User: What surface of this actinomycete thioesterase does the minibinder cover?

Target: MSGQVRTTIGVRWADLDALGHVNNATFLTYLEEARDAFMRQTLGDVFLDMVIVRIEIDYRAEIPAGTSNVEVTCALESIGTSSIRTREQILLPDGTVAAEAMTVAVVRDREARTSRPWTDDERSALGSIDT

Starting binder: MEYEVFDANISPSLLNEKVYVAEVEAKLNGEWYFAAIDIPKNGDPKDAKNLSVVDLGDGFSNYNVSEETRQKMRDLLIEFAEQ

Computed backbone of the complex, before any changes:
Amino acid sequence: MSGQVRTTIGVRWADLDALGHVNNATFLTYLEEARDAFMRQTLGDVFLDMVIVRIEIDYRAEIPAGTSNVEVTCALESIGTSSIRTREQILLPDGTVAAEAMTVAVVRDREARTSRPWTDDERSALGSIDT
Amino acid sequence: MEYEVFDANISPSLLNEKVYVAEVEAKLNGEWYFAAIDIPKNGDPKDAKNLSVVDLGDGFSNYNVSEETRQKMRDLLIEFAEQ
Repeated sequence: MSGQVRTTIGVRWADLDALGHVNNATFLTYLEEARDAFMRQTLGDVFLDMVIVRIEIDYRAEIPAGTSNVEVTCALESIGTSSIRTREQILLPDGTVAAEAMTVAVVRDREARTSRPWTDDERSALGSIDT
Repeated sequence: MEYEVFDANISPSLLNEKVYVAEVEAKLNGEWYFAAIDIPKNGDPKDAKNLSVVDLGDGFSNYNVSEETRQKMRDLLIEFAEQ
């Protein structure tokens, strides 16, 4: 599939803070949903072996009460030996970027309980992502 | 200290246009670590700031990493930034 996943996420009443905007911590939950979709689409069940080790997030606009949905994107930025970097965005319905993030995740060996290099098949799957 | 570098990356910072984020994944004395640091784009990499180091062993990330390990990871990050 493409090197980007785009997910529509409904804004729930429980997501709002006392000021009537989506709580900034919830932005991370929205980003996680798109990231998980990207990983699952690309790597199947291997996404369950991924650990986030770094997130940079820039909050650019509030998501006000009355917003029904946001669009959340996750795109491959680069592939390391045992890691992947993704560029992620939350978009308001009018196209405004509400947040942007860069995330680093590492793949783990479940049995050894440590990080591990990508397998050849996994690297092929990641490397075949359309830019 | 015995070490093996598995991955290194340098890319522009999302948050600060004046720095690159350098990142390394390495095994030190049998234990896996991930580290990152801000490298000035127009300056001496030795002036890098905001080092973070994560111990990737035992199935959970652990941010309580010895000063010796932090210094070694800093040295590796700066070394790669200078190449």

Reply: Mostly exposed strands, where the target's V53 and V104 offer a hydrophobic patch beside charged R54, E56 and R85, with the loop around T81 alongside. Every structure and binding outcome here is computed, not measured.

User: Binder L15 rests against target E56 and D58. Is L15→F good or bad news for binding?

Reply: Bad news: predicted binding weakens, with no reliable pose. An aromatic ring may suit this acidic patch poorly.

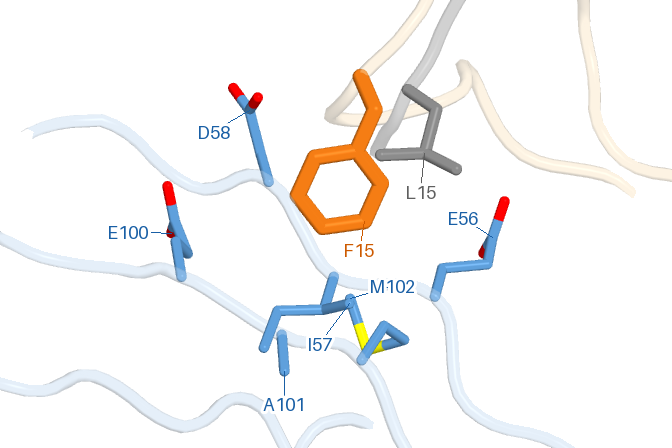
L15→F near target E56 and D58, with the old side chain gray, the new one orange and target residues blue. Each close-up shows one of several predicted models, with close polar atoms joined by dashes; some don't hold up in repeat predictions, and the text doesn't count them.

User: Does binding rise with F6→Y/D7→N/L56→E? Binder F6 and L56 make backbone hydrogen bonds to target T81 and R108 respectively, while D7 bonds to T81 and S83.

Reply: No, it falls sharply in the prediction, and the pose is uncertain. Weakening D7's bonds or putting charge near target valines could be responsible.

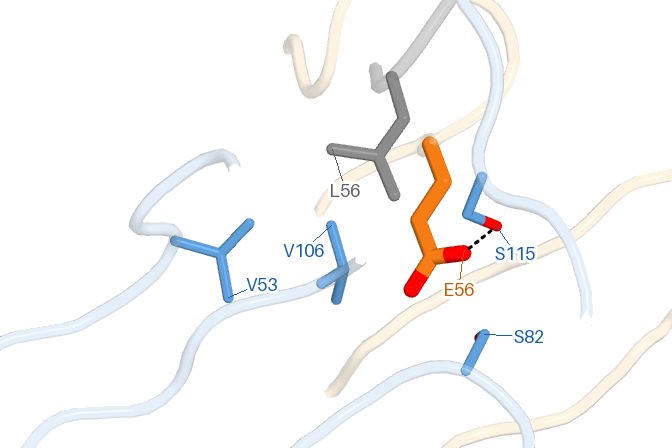
L56→E near target V53, V106 and S115.

User: Binder F34 sits on target V53 and V104. How does F34→W affect affinity?

Reply: Predicted affinity decreases. No dependable pose emerges; the larger indole may not fit that patch.

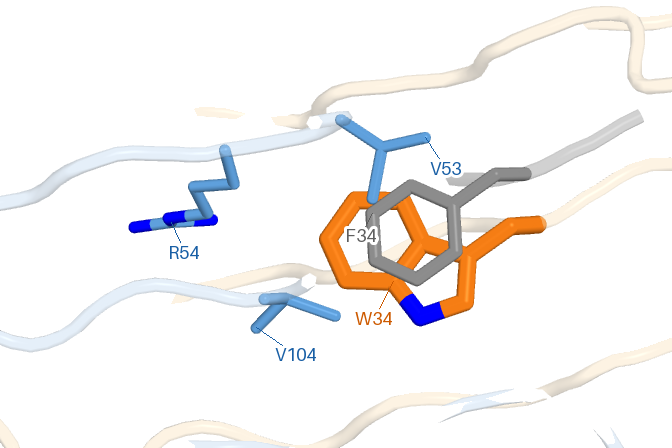
F34→W near target V53, R54 and V104.

User: Binder V21 grazes target R54 and E56. Is V21→Q a help, a hindrance or neither?

Reply: A hindrance to predicted binding. Yet Q21 hydrogen-bonds to target R85, and binder D38 gains a salt bridge with target R54. These contacts don't explain the decline.

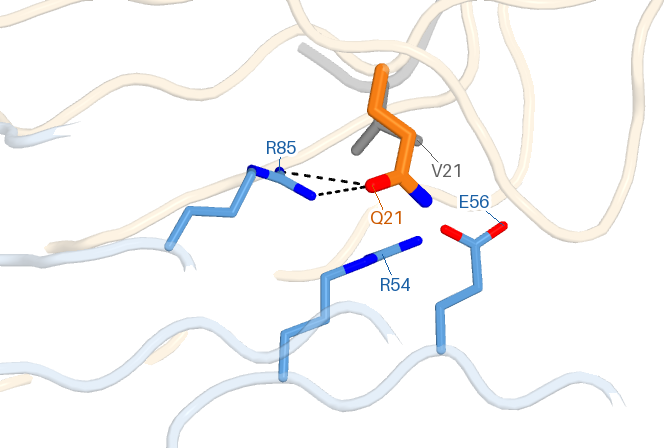
V21→Q near target R54, E56 and R85.

User: Is N9→I/E23→F/S61→M an upgrade? Binder N9 brushes target S78 and R85, E23 forms a salt bridge with R85, and S61 has no lasting contact.

Reply: No, it is a large predicted downgrade, without a trustworthy pose. Removing the acidic partner of R85 is a plausible cause, though untested alone.

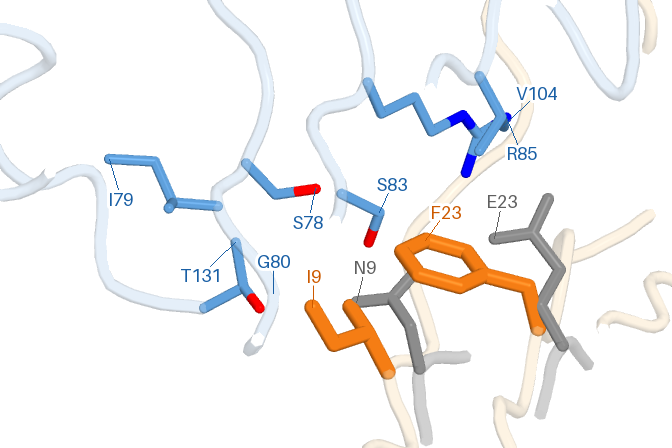
E23→F and N9→I near target S83, R85 and V104.

User: What is the news on D7→K/L15→F/D38→E? Binder D7 bonds to target T81 and S83, L15 lies against E56 and D58, and D38 skims R54.

Reply: Bad: predicted binding is far weaker and placement uncertain. L15→F is unfavorable by itself, and lysine cannot accept hydrogen bonds through its side chain as D7 can.

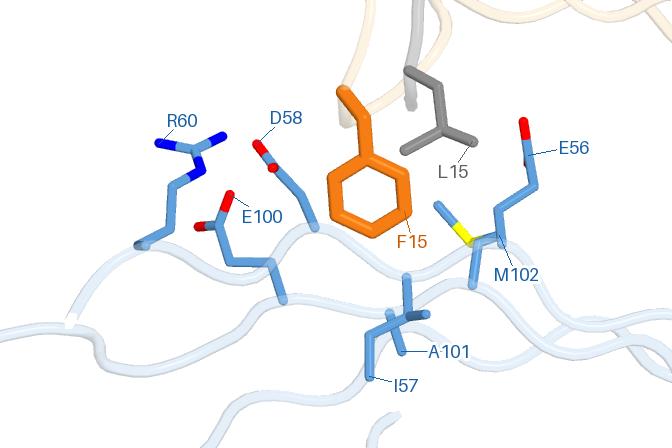
L15→F near target E56, D58 and R60.

User: Does binding rise with D7→E/N9→K/L14→D/A36→N? Besides binder D7's bonds and N9's light contact, L14 lies on target E56, E100 and A101, and A36 on R54.

Reply: No, modelled binding falls steeply, with no settled pose. Aspartate beside the target's glutamates probably brings repulsion, but any of these substitutions could contribute.

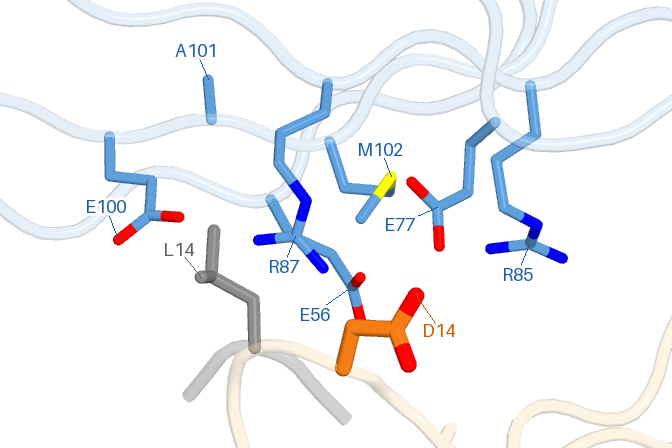
L14→D near target E56, E100 and A101.

User: How does F6→L/W32→P/G59→E affect affinity? Binder F6's backbone bonds to target T81, W32 leans on S115 and R116, and G59 has no stable contact.

Reply: Predicted affinity increases, making this mutant the current lead. L6 keeps the backbone bond, P32 only grazes target T114 and S115, and E59 finds no partner. The tryptophan's packing appears dispensable, but the contacts leave the gain unexplained.

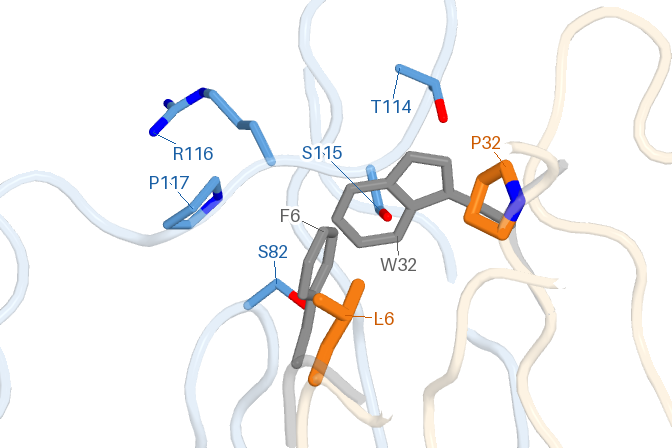
W32→P and F6→L near target S82, S115 and R116.

User: From there, what is the verdict on L6→G/P32→W/E59→G, at those same binder positions?

Reply: A hindrance, by prediction. G6 loses the bond to target T81, W32 makes only glancing contact, and G59 has no steady partner. Flexible glycine may loosen the strand, though the two reversions could also matter.

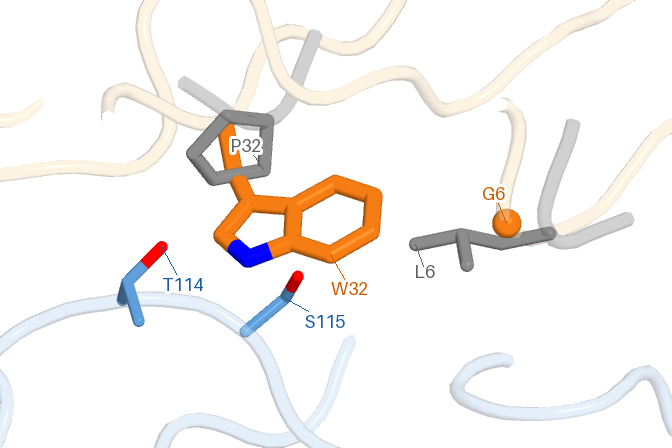
P32→W and L6→G near target T114 and S115.

User: Is L15→K an upgrade over the current lead, where that leucine still touches target E56 and D58?

Reply: Yes, a predicted upgrade, and it carries forward. Binder K15 lies along target E56, I57 and D58, and its backbone bonds to E56. A flexible, positive side chain probably suits this acidic patch better than leucine or phenylalanine, although no salt bridge appears.

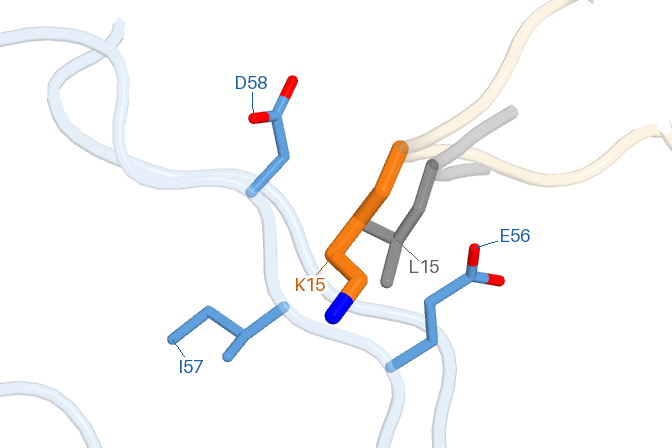
L15→K near target E56, I57 and D58.

User: Is N9→I/S11→R/D58→G good or bad news? Binder N9 now rests on target R85, S11 has no regular contact, and binder D58 pairs backbones with target R113.

Reply: Good news for predicted binding; all three enter the current lead. I9 and G58 preserve those contacts. R11 forms a salt bridge with target E56 and lies on M102, perhaps outweighing repulsion from nearby R54 and R85. Binder F60 also settles onto target S115, while K15 leaves I57. No substitution can be credited alone.

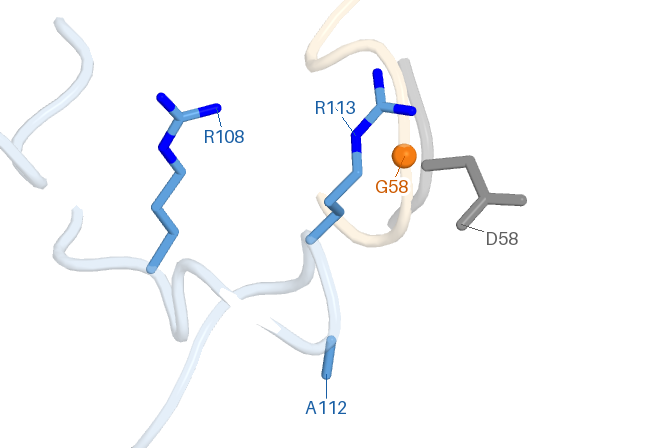
D58→G near target R108, A112 and R113.

User: Does binding rise with R11→L/S13→R/V54→K/L56→F? Binder R11 and S13 both bond to target E56, V54 touches V53, and L56 covers V106 and S115.

Reply: No, it is predicted to fall a long way, with no convincing pose. The mutant removes R11's salt bridge and puts charge against a target valine, either of which may be costly.

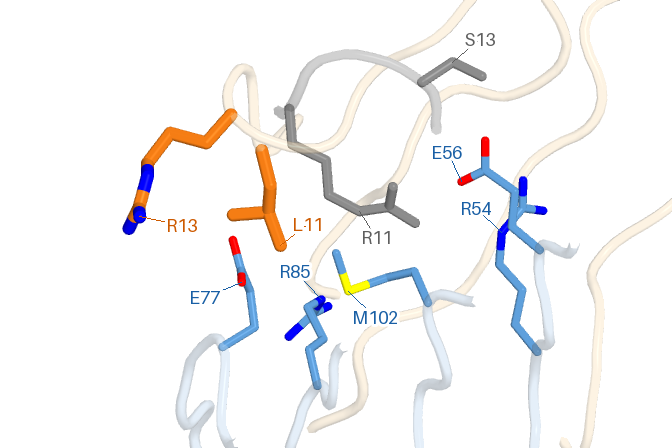
R11→L and S13→R, overlaid on the current lead's pose, near target R54, E56 and M102.

User: What does Y20→D/E31→V/G57→I do to affinity? Binder Y20 and E31 have no persistent target contact, and G57 brushes R113 and T114.

Reply: Computed affinity decreases greatly and the pose is unresolved. The old contacts offer little explanation; the binder's own strands may be disturbed.

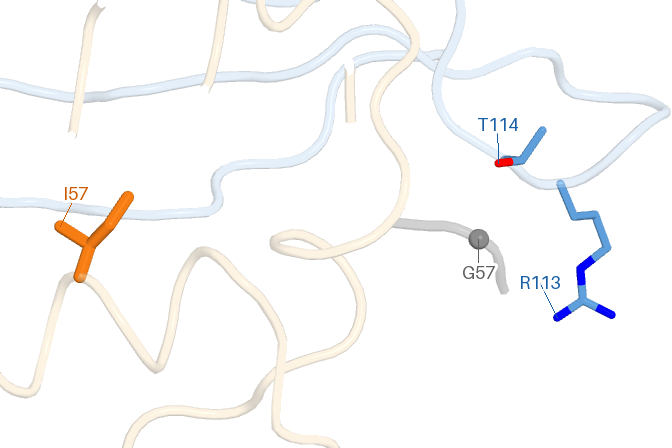
G57→I, overlaid on the current lead's pose, near target R113 and T114.

User: Does S13→N/E25→S/F34→D help or hinder? Binder S13 bonds to target E56, E25 bonds to S82, and F34 covers V53, R54 and V104.

Reply: It is a major predicted hindrance, leaving no credible pose. Aspartate on the valine patch looks costly, and serine may be too short to reach target S82.

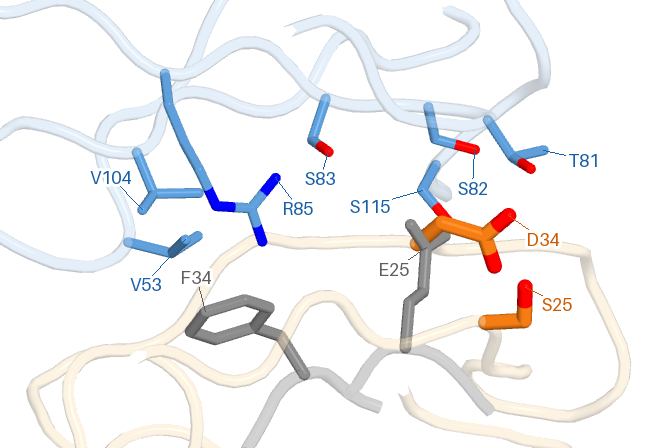
F34→D and E25→S, overlaid on the current lead's pose, near target V53, S82 and V104.

User: Is V24→M/L28→V/N29→D/G57→I an upgrade? Of these binder residues, only G57 reaches the target, lightly, at R113 and T114.

Reply: Yes, the prediction improves, and this becomes the current lead. The substituted positions gain no contacts, but binder E25 adds a hydrogen bond to target S82's backbone, so the benefit may be indirect. Since I57 is tolerated here, Y20→D or E31→V more likely explains the earlier drop.

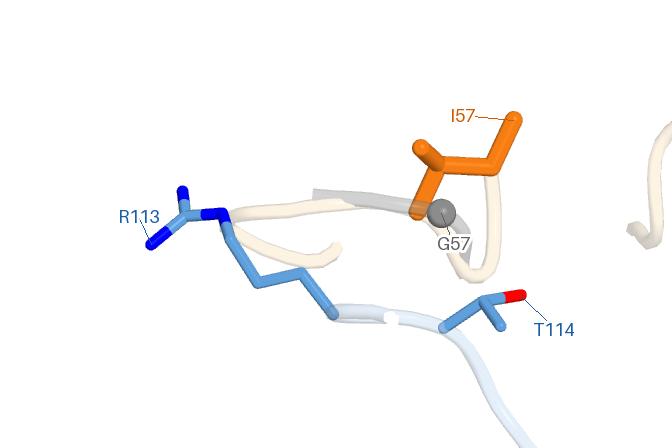
G57→I near target R113 and T114.

User: Binder E17, N64 and T69 have no sustained target contact. Is E17→D/N64→G/T69→V good or bad news?

Reply: Neither: predicted binding is about the same, so the current lead stays. The replacements, in loops and a helix, don't engage the target either.

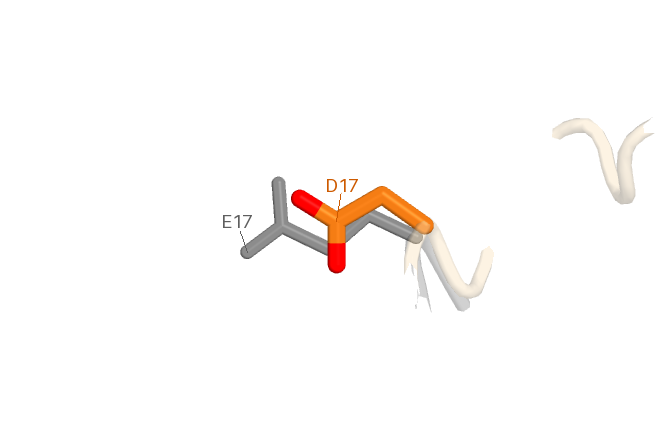
E17→D, with no target residue close enough to draw.

User: Binder D55 sits in a strand without a steady target partner. Does binding rise after D55→N?

Reply: No, it stays flat in the prediction, and the substitution is not kept. N55 also finds no partner, suggesting this charge matters little.

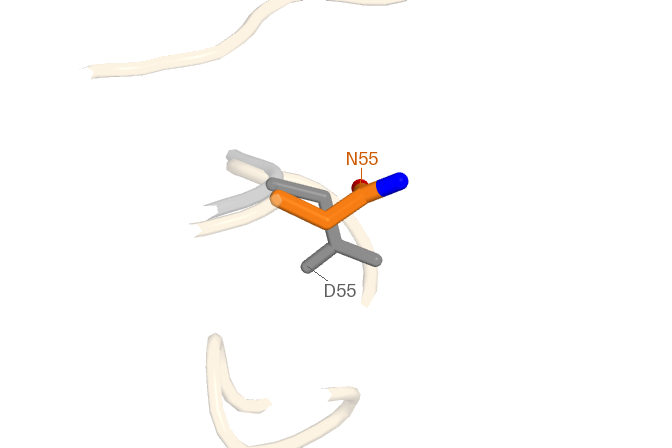
D55→N, with no target residue near enough to show.

User: How does L14→F/V21→A/F34→A affect affinity? Binder L14 lies on target E56, E100, A101 and M102, V21 grazes R54 and E56, and F34 covers V53, R54 and V104.

Reply: Predicted affinity decreases sharply, and the binder shifts. F14 keeps leucine's packing partners, A21 skims target R54, and A34 retains only V53. Despite some new contacts elsewhere, binder L6 loses its backbone bond to target T81, and positions 14 and 15 lose theirs to E56. Alanine probably underfills the valine patch, though the bulkier F14 could share the blame.

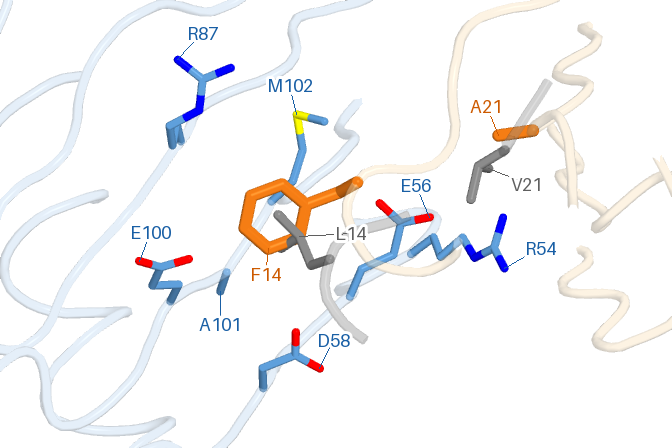
L14→F and V21→A near target R54, E56 and M102.

User: What is the verdict on E17→D alone, at a binder loop position with no steady target contact?

Reply: Neither help nor hindrance to predicted binding, so it is not retained. D17 keeps the charge and likewise stays clear of the target.

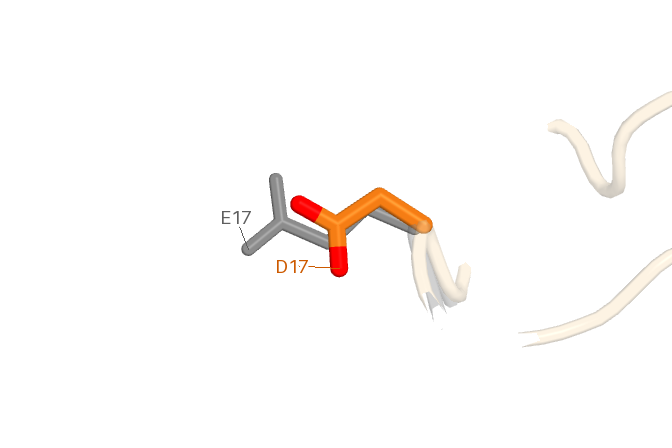
E17→D on its own, with no target residue within drawing range.

User: Which design is best overall?

Reply: The current lead, carrying F6→L/N9→I/S11→R/L15→K/V24→M/L28→V/N29→D/W32→P/G57→I/D58→G/G59→E. It is predicted to bind far better than the start, with a confidently modelled interface.

Final binder: MEYEVLDAIIRPSLKNEKVYVAEMEAKVDGEPYFAAIDIPKNGDPKDAKNLSVVDLIGEFSNYNVSEETRQKMRDLLIEFAEQ

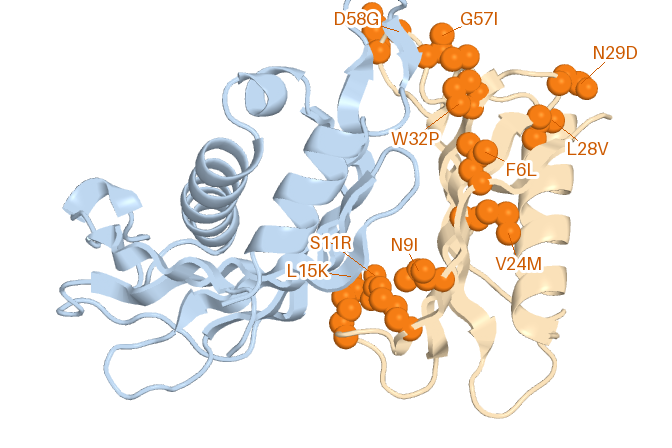
The final complex, with the target pale blue, the binder pale orange and side chains that differ from the start as orange spheres.

User: What does this target want from a binder?

Reply: The predictions favor hydrophobic packing bordered by matched charges. Binder F34 covers target V53 and V104, while L56 and F60 cover V106 and its surroundings. At the target's acidic patch, they favor lysine at binder position 15, alongside R11's salt bridge and S13's hydrogen bond to E56, with L14 lying across E100 to M102. Acidic binder E23 pairs with target R54 and R85, and E25 bonds to S82 and S83. Binder backbone bonds secure the edges, from L6 to target T81 and from L56 and G58 to the R113 to S115 stretch.

The clearest substitutions to avoid, each unfavorable alone in the predictions, are phenylalanine at binder position 15, tryptophan at 34 and glutamine at 21. Combined mutants also caution against shrinking or charging F34, placing an acid at 14, and replacing D7 or E23, though none isolates those effects.